A nanobody against a DUF6894 family protein

The starting design was a 120-residue nanobody (VHH) that sat against the loops and one helix of its target, a DUF6894 family protein from Methylobacteriaceae. Structures and outcomes here were computed rather than measured, so every statement about binding is a prediction drawn from a modelled interface. Numbering runs sequentially along each chain and follows no antibody scheme.

Target sequence: MSRYFFDINDGNLLRDEVGRDLEGGEIMRAEALQVAASLMQAEAGDAKETAFVLTVRNETGGECLRIRLVCQVEDFPAHSA

Starting design: QVQLQESGGGLVQPGGSLRLSCAASGSTSGIRAIGWYRQAPGKQREQVATIVKGVLIQYADSVKGRFTISRDNAKNTVYLQMNSLKPEDTAVYYCNAKARDSYGDGYDSWGQGTQVTVSS

Structure prediction before any mutation:
């Protein structure tokens, strides 16, 4: 068990000052990916296009993992009537 | 703008419980994180419990297992259930929302605070 901090930057930093205890390695990675996916789903209800970065920090402040998620929408106009 | 109104504070004996409410109004679709902070006299304000983007819940170590944050999306209301209260939980409790304006810029919104006093 180690303590990890999940920072979220979606244009503004939401710094995690509390953290959570997780087993490292694959368990931490799976949790981070699951959190990132849930955050993207929540963003879909509010924004049309979104980008954010989830950064996982360890107890010494080292960045262990960074997940960048981008949702971009391309509208295609009608091209033949 | 997001506006926040706390309620539910009061005087309670050690071991007692309180439930705080934070009603959000205004531009609530821009809320990115909402939760509770507290400030005791002579101390810096500290995070107690926060829901980030509706999915990530954070608790201060000092309240884990005793406090539970929850929300009712239909009412735009966030709750803090505080059980097994201790004198060191005495503070003004503030609701905070981190929100985004129509230009995409982040801002904080704070309620006026509700006093919680735990005393024998």
């Amino acid at each position: 068990m180690s303590r990890y901090f999940f920072d979220i930057n979606d244009g503004n930093l939401l710094r995690d000052e509390v953290g959570r205890d997780l087993e490292g390695g694959e368990i931490m990675r799976a949790e981070a990916l699951q959190v990132a996916a849930s955050l993207m789903q929540a963003e879909a209800g509010d924004a049309k296009e979104t980008a954010f970065v989830l950064t996982v920090r360890n107890e010494t402040g080292g960045e262990c993992l960074r997940i960048r998620l981008v949702c971009q929408v391309e509208d295609f106009p009608a091209h033949s009537a | 703008q997001v506006q926040l109104q706390e309620s539910g504070g009061g005087l309670v004996q050690p071991g007692g419980s309180l439930r705080l409410s934070c009603a959000a109004s205004g531009s609530t679709s821009g809320i990115r994180a909402i939760g509770w902070y507290r400030q005791a006299p002579g101390k810096q304000r500290e995070q107690v419990a926060t829901i980030v983007k509706g999915v990530l819940i954070q608790y201060a170590d000092s309240v884990k297992g005793r406090f539970t944050i929850s929300r009712d999306n239909a009412k735009n209301t966030v709750y803090l259930q505080m059980n097994s209260l201790k004198p060191e939980d005495t503070a003004v409790y503030y609701c905070n929302a981190k929100a985004r304006d129509s230009y995409g810029d982040g801002y904080d919104s704070w309620g006026q605070g509700t006093q919680v006093t735990v005393s024998s």

The binder's R32 (CDR1), K53 (CDR2) and R100 (CDR3) all formed salt bridges with target D10, and K53 also paired with target E43. Binder R32 and K98 rested on target L14. In CDR2, V55 lay against target S38 and L39, L56 lay against target R20 and V35, and Q58 hydrogen-bonded to target D16. From the framework, Q47 touched target V18 and D61 paired with target R3, which also had the like charge of binder K64 nearby. Each mutant carried one change to the parent, meaning the best design up to that point.

With T28V in CDR1, the binder was predicted to hold the target about as well as the parent did. Neither threonine nor valine made a lasting contact, so trading a hydroxyl for a methyl group probably went unnoticed at the interface. The change was not kept.

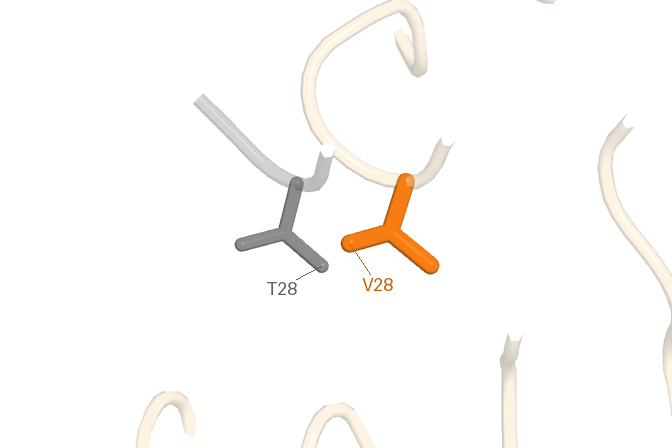
T28V, with no target residue close enough to draw; close-ups show the old side chain in gray, the new one in orange and target residues in blue. Throughout, dashed lines are the polar contacts of just the one model drawn; the text counts only contacts that most of the models share.

Q58K in CDR2 appeared strongly unfavorable to predicted binding. Glutamine had hydrogen-bonded to target D16, whereas the lysine mutant could not be placed reliably on the target. Lysine might seem a natural partner for aspartate, but target R15 and R20 were also nearby and may have repelled it. The parent stayed.

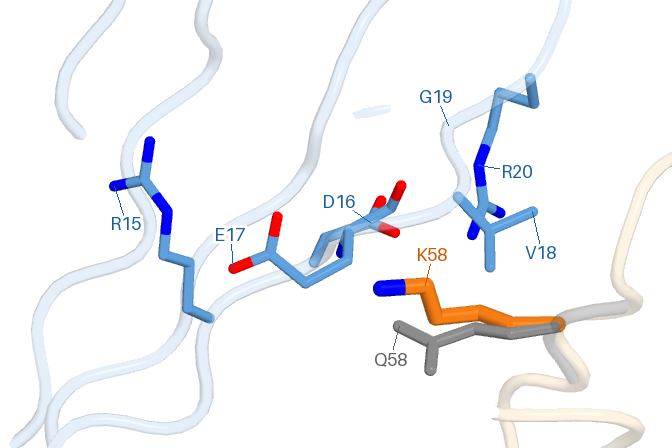
Q58K laid onto the earlier design's pose, with target residues R15 through R20.

Y59Q, also in CDR2, helped computed binding. Tyrosine and glutamine both only grazed target V18, so the position's own contacts did not explain the gain. Elsewhere, binder Q58 came to rest on V18, and binder G104 gained a backbone hydrogen bond to target N12. Removing the bulky ring may have let the binder settle slightly differently. This mutant became the parent.

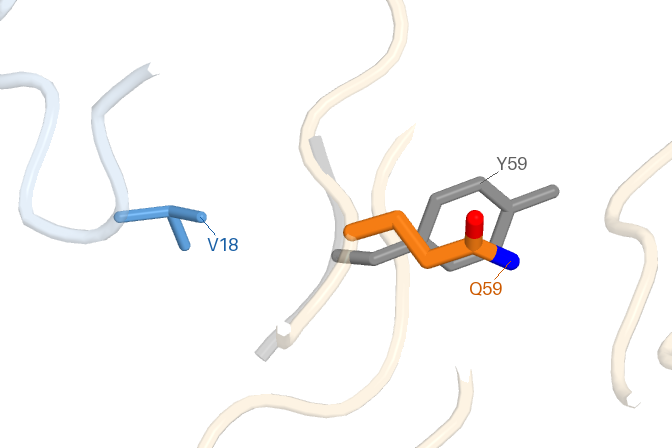
Y59Q beside target V18.

The CDR2 change K53P gave a binder predicted to hold the target far more loosely. Lysine had bridged to target D10 and E43 while lying against target L14, L39 and F52, which suited a side chain with a charged tip on a nonpolar stem. With proline, no dependable pose emerged. Proline lacks both the charge and the reach, and it may also have distorted the loop. The change was dropped.

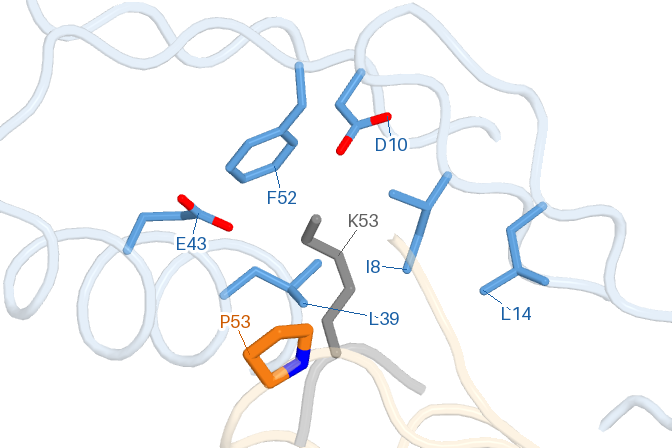
K53P with target I8, D10, L14, L39, E43 and F52.

Next door, V52R proved highly unfavorable in the model. Valine had lightly brushed target I8 and L14, and the arginine mutant had no convincing placement. Despite the acids close by, a long, charged side chain probably fitted poorly beside these hydrophobic residues. Valine was retained.

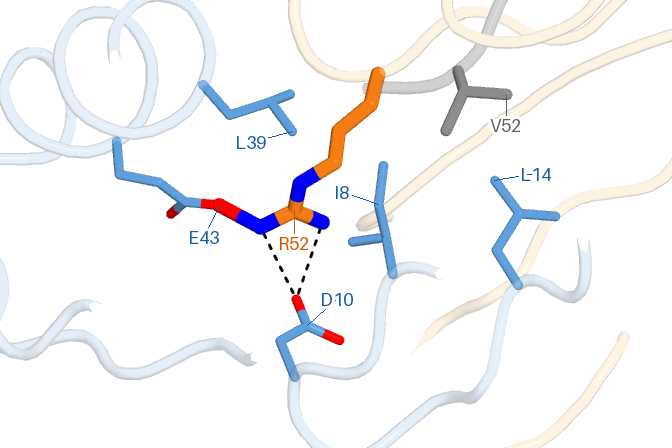
V52R with target I8, D10, L14, L39 and E43.

R32S in CDR1 badly hurt predicted binding. Arginine had paired with target D10, hydrogen-bonded to the backbone of target N12 and lain against N12 and L14. Serine kept only the L14 contact, and binder R100 and G104 lost their hydrogen bonds to N12. New contacts from binder K53, V55 and Q58 to target D10, A42 and D16, respectively, evidently did not compensate. The parent was unchanged.

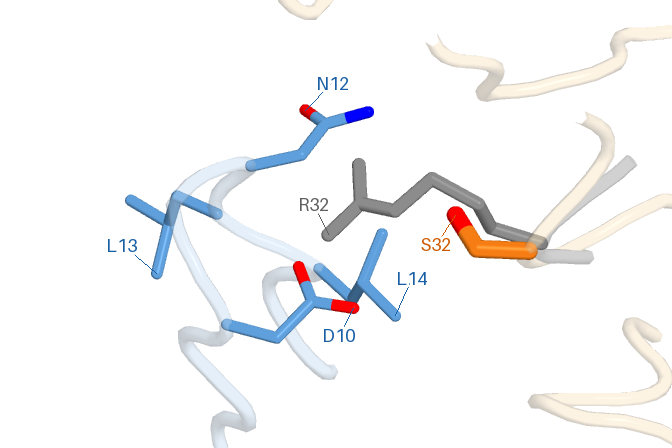
R32S with target D10, N12, L13 and L14.

With R32K at the same position, the binder was expected to grip the target much more loosely than the parent. Lysine kept the positive charge but paired with target E43 and D46, giving up arginine's contacts with D10, N12 and L14. Binder R100 and G104 again lost their bonds to N12, and binder V55 came off target L39. Charge alone thus seemed insufficient, perhaps because arginine's broad guanidinium group can serve an acid and a backbone carbonyl at once. Arginine stayed.

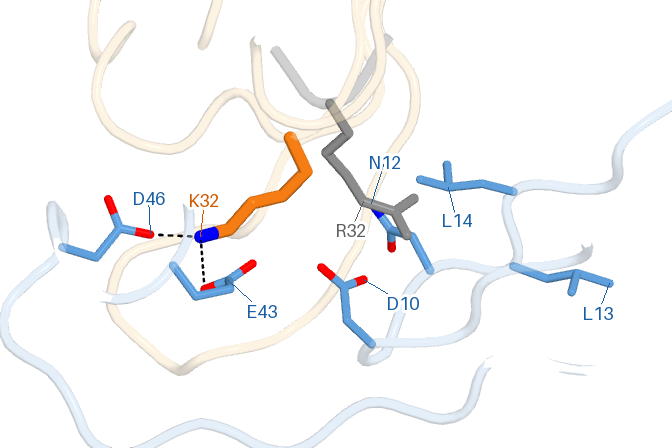
R32K with target D10, N12, L13, L14, E43 and D46.

A33L in CDR1 came out as very unfavorable to modelled binding. Alanine had only just reached target L14, and the leucine mutant found no reliable pose. A larger hydrophobic group can improve a marginal contact, but here there may have been no room for one. The change was set aside.

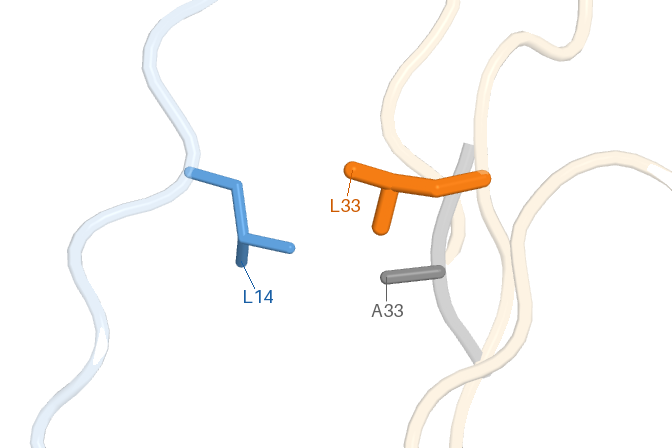
A33L beside target L14.

K98R in CDR3 sharply reduced predicted binding. Both lysine and arginine lay against target L14, and no other contact was seen to shift, so the contacts left this loss unexplained. Lysine was kept.

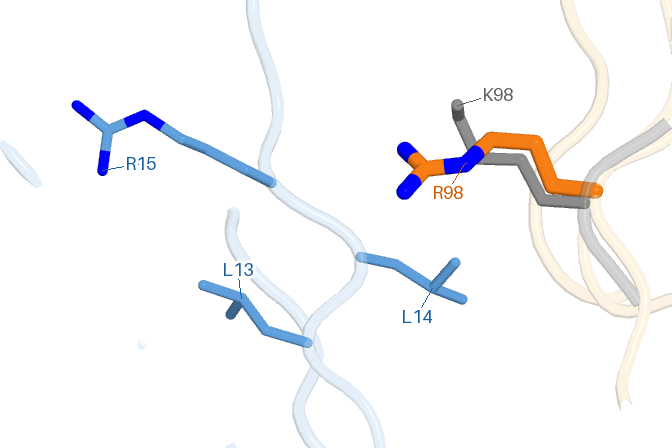
K98R with target L13, L14 and R15.

Q58K was tried again, now on the parent carrying Y59Q, and the mutant was predicted to bind far more loosely. In this background glutamine both hydrogen-bonded to target D16 and rested on target V18, while lysine once more left the pose uncertain. The two results together suggested that a neutral amide suited this patch of mixed charges better than a positive group. The parent stood.

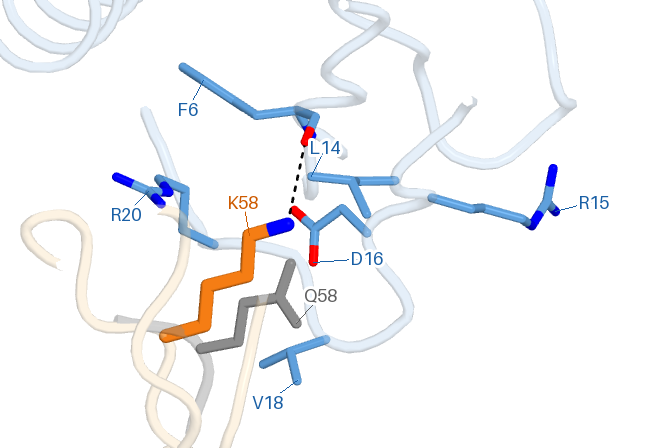
Q58K with target F6, L14, R15, D16, V18 and R20.

I57A in CDR2 appeared markedly unfavorable to computed binding. Isoleucine and alanine each made only glancing contact with target R20, though binder G104 lost its backbone hydrogen bond to target N12. The direct contacts did not account for so large a drop, and isoleucine may instead have supported the shape of CDR2. The change was not carried forward.

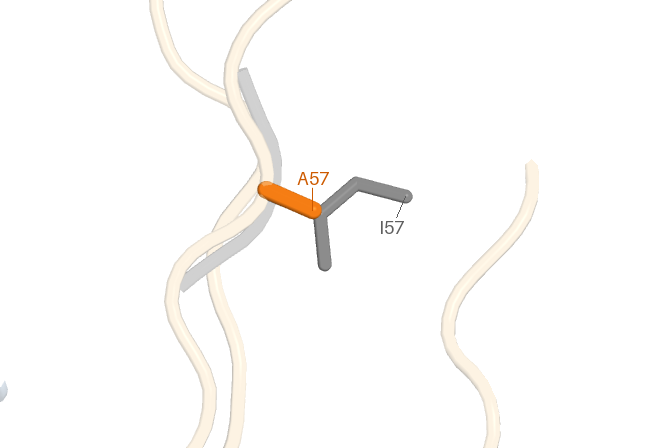
I57A, with no target residue near enough to be drawn.

Back in CDR1, R32N did heavy damage to predicted binding. Like serine, asparagine kept the contact with target L14 but lost those with D10 and N12. Binder R100 and G104 lost their hydrogen bonds to N12, and binder K53 no longer lay against target E43. Binder V55 gained a contact with target A42, and R100 one with N12, to little apparent effect. Serine, lysine and asparagine had all failed to link D10 with the N12 backbone, which pointed to that link as arginine's main contribution. R32 remained.

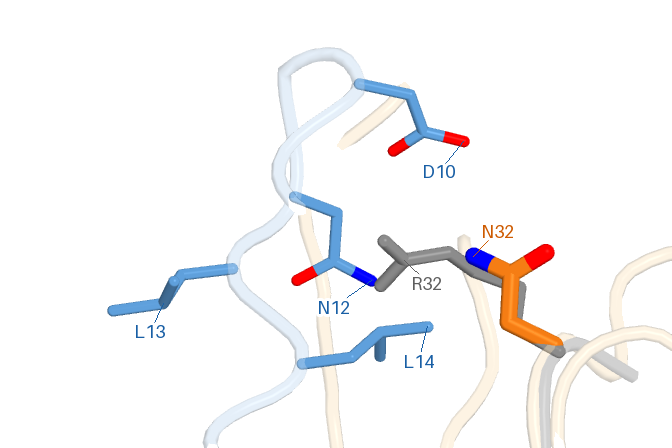
R32N with target D10, N12, L13 and L14.

With G106Y in CDR3, the binder was predicted to hold the target more tightly. Glycine had hardly reached target N12, whereas tyrosine lay against both G11 and N12. Binder R32 gained a further hydrogen bond to N12, and binder K53 gained contacts with target I8 and D10. Meanwhile binder R100 lost its salt bridge to D10 and its hydrogen bonds to N12 and the D10 backbone. A flat ring can cover the exposed backbone at a glycine, and this, with the added R32 and K53 contacts, apparently outweighed the losses. This mutant became the parent.

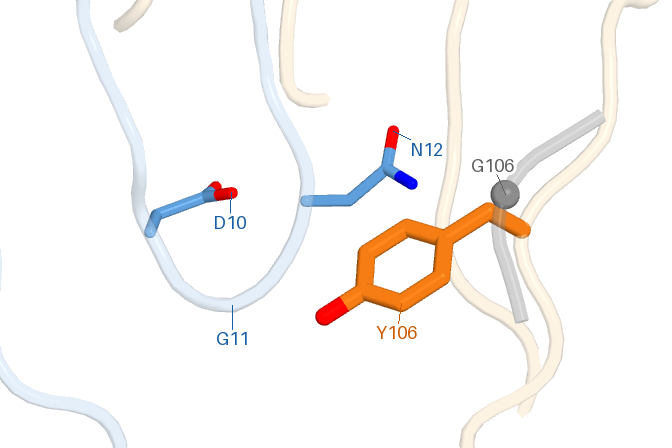
G106Y with target D10, G11 and N12.

Y106R, at that same position, looked strongly unfavorable to predicted binding. The tyrosine that had covered target G11 and N12 was gone, and no trustworthy pose was found. Although target D10 was near, a flexible, charged side chain seemed a poor substitute for the ring, so bulk alone was unlikely to explain tyrosine's benefit. Tyrosine stayed.

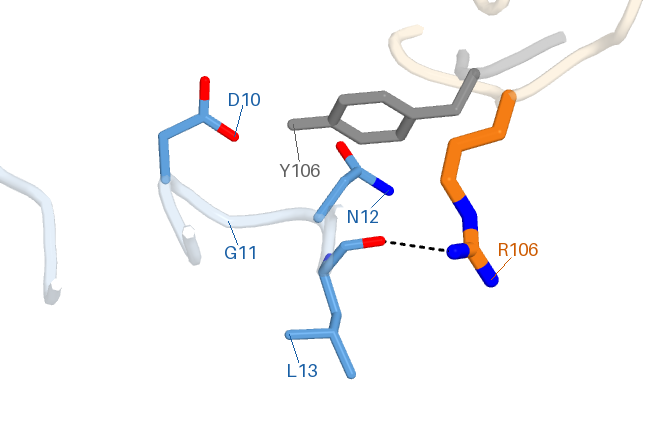
Y106R with target D10, G11, N12 and L13.

V52P in CDR2 greatly weakened modelled binding. As with arginine here, valine's light touch on target I8 and L14 gave way to a complex that could not be placed reliably. Both results fitted the idea that valine helped to hold the neighboring binder K53 in position, though neither proved it. The change was discarded.

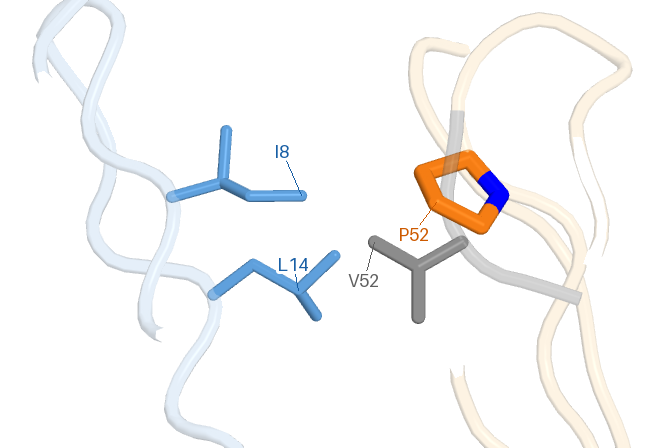
V52P with target I8 and L14.

With R100S in CDR3, the binder was expected to hold the target much as the parent did. R100 had made no lasting contact since G106Y, and serine made none either. Binder R32 lost the extra hydrogen bond to target N12 at no clear cost. An arginine that began in a salt bridge thus seemed dispensable in this background. The parent was kept.

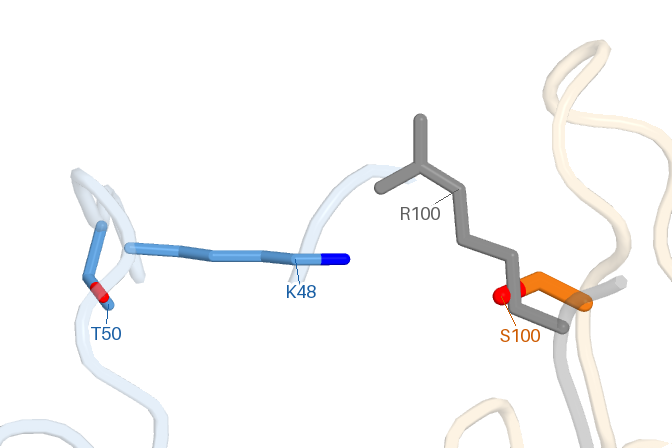
R100S with target K48 and T50.

The best design overall carried Y59Q and G106Y. Its predicted binding was far better than that of the starting design, although confidence in the modelled interface was only moderate.

Final design: QVQLQESGGGLVQPGGSLRLSCAASGSTSGIRAIGWYRQAPGKQREQVATIVKGVLIQQADSVKGRFTISRDNAKNTVYLQMNSLKPEDTAVYYCNAKARDSYGDYYDSWGQGTQVTVSS

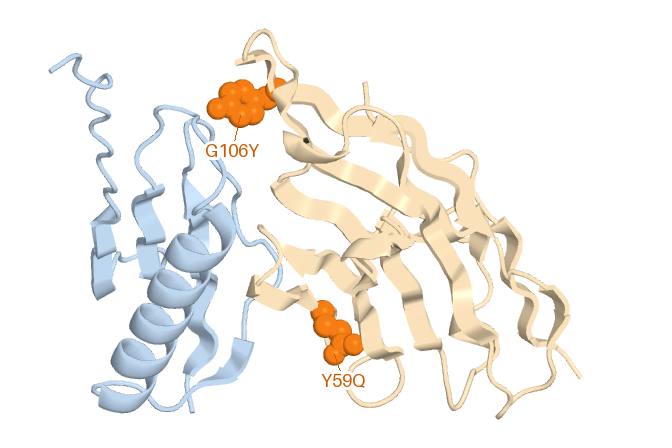
The whole final complex, with the target in pale blue, the binder in pale orange and the side chains that differ from the start as orange spheres.

The predictions favored a binder that gripped the target loop from D10 to L14. That meant arginine at binder position 32 to link D10 with N12, lysine at 53 to bridge D10 and E43 across a hydrophobic patch, tyrosine at 106 to cover G11 and N12, and lysine at 98 against L14. Along the target's D16 and V18 they favored glutamine over lysine at binder position 58, with glutamine over tyrosine at 59. Binder V55, L56, Q47 and D61 completed the interface but were never varied.

The predictions also favored keeping binder A33, V52 and I57, slight as their side-chain contacts were, while positions 28 and 100 tolerated the changes tried, the latter once Y106 was present. They argued against extra bulk at 33, proline at 52 or 53, a shorter side chain at 32 or 57, and new positive charge at 52, 58 or 106. Even exchanging arginine and lysine, at 32 or 98, was predicted to be costly.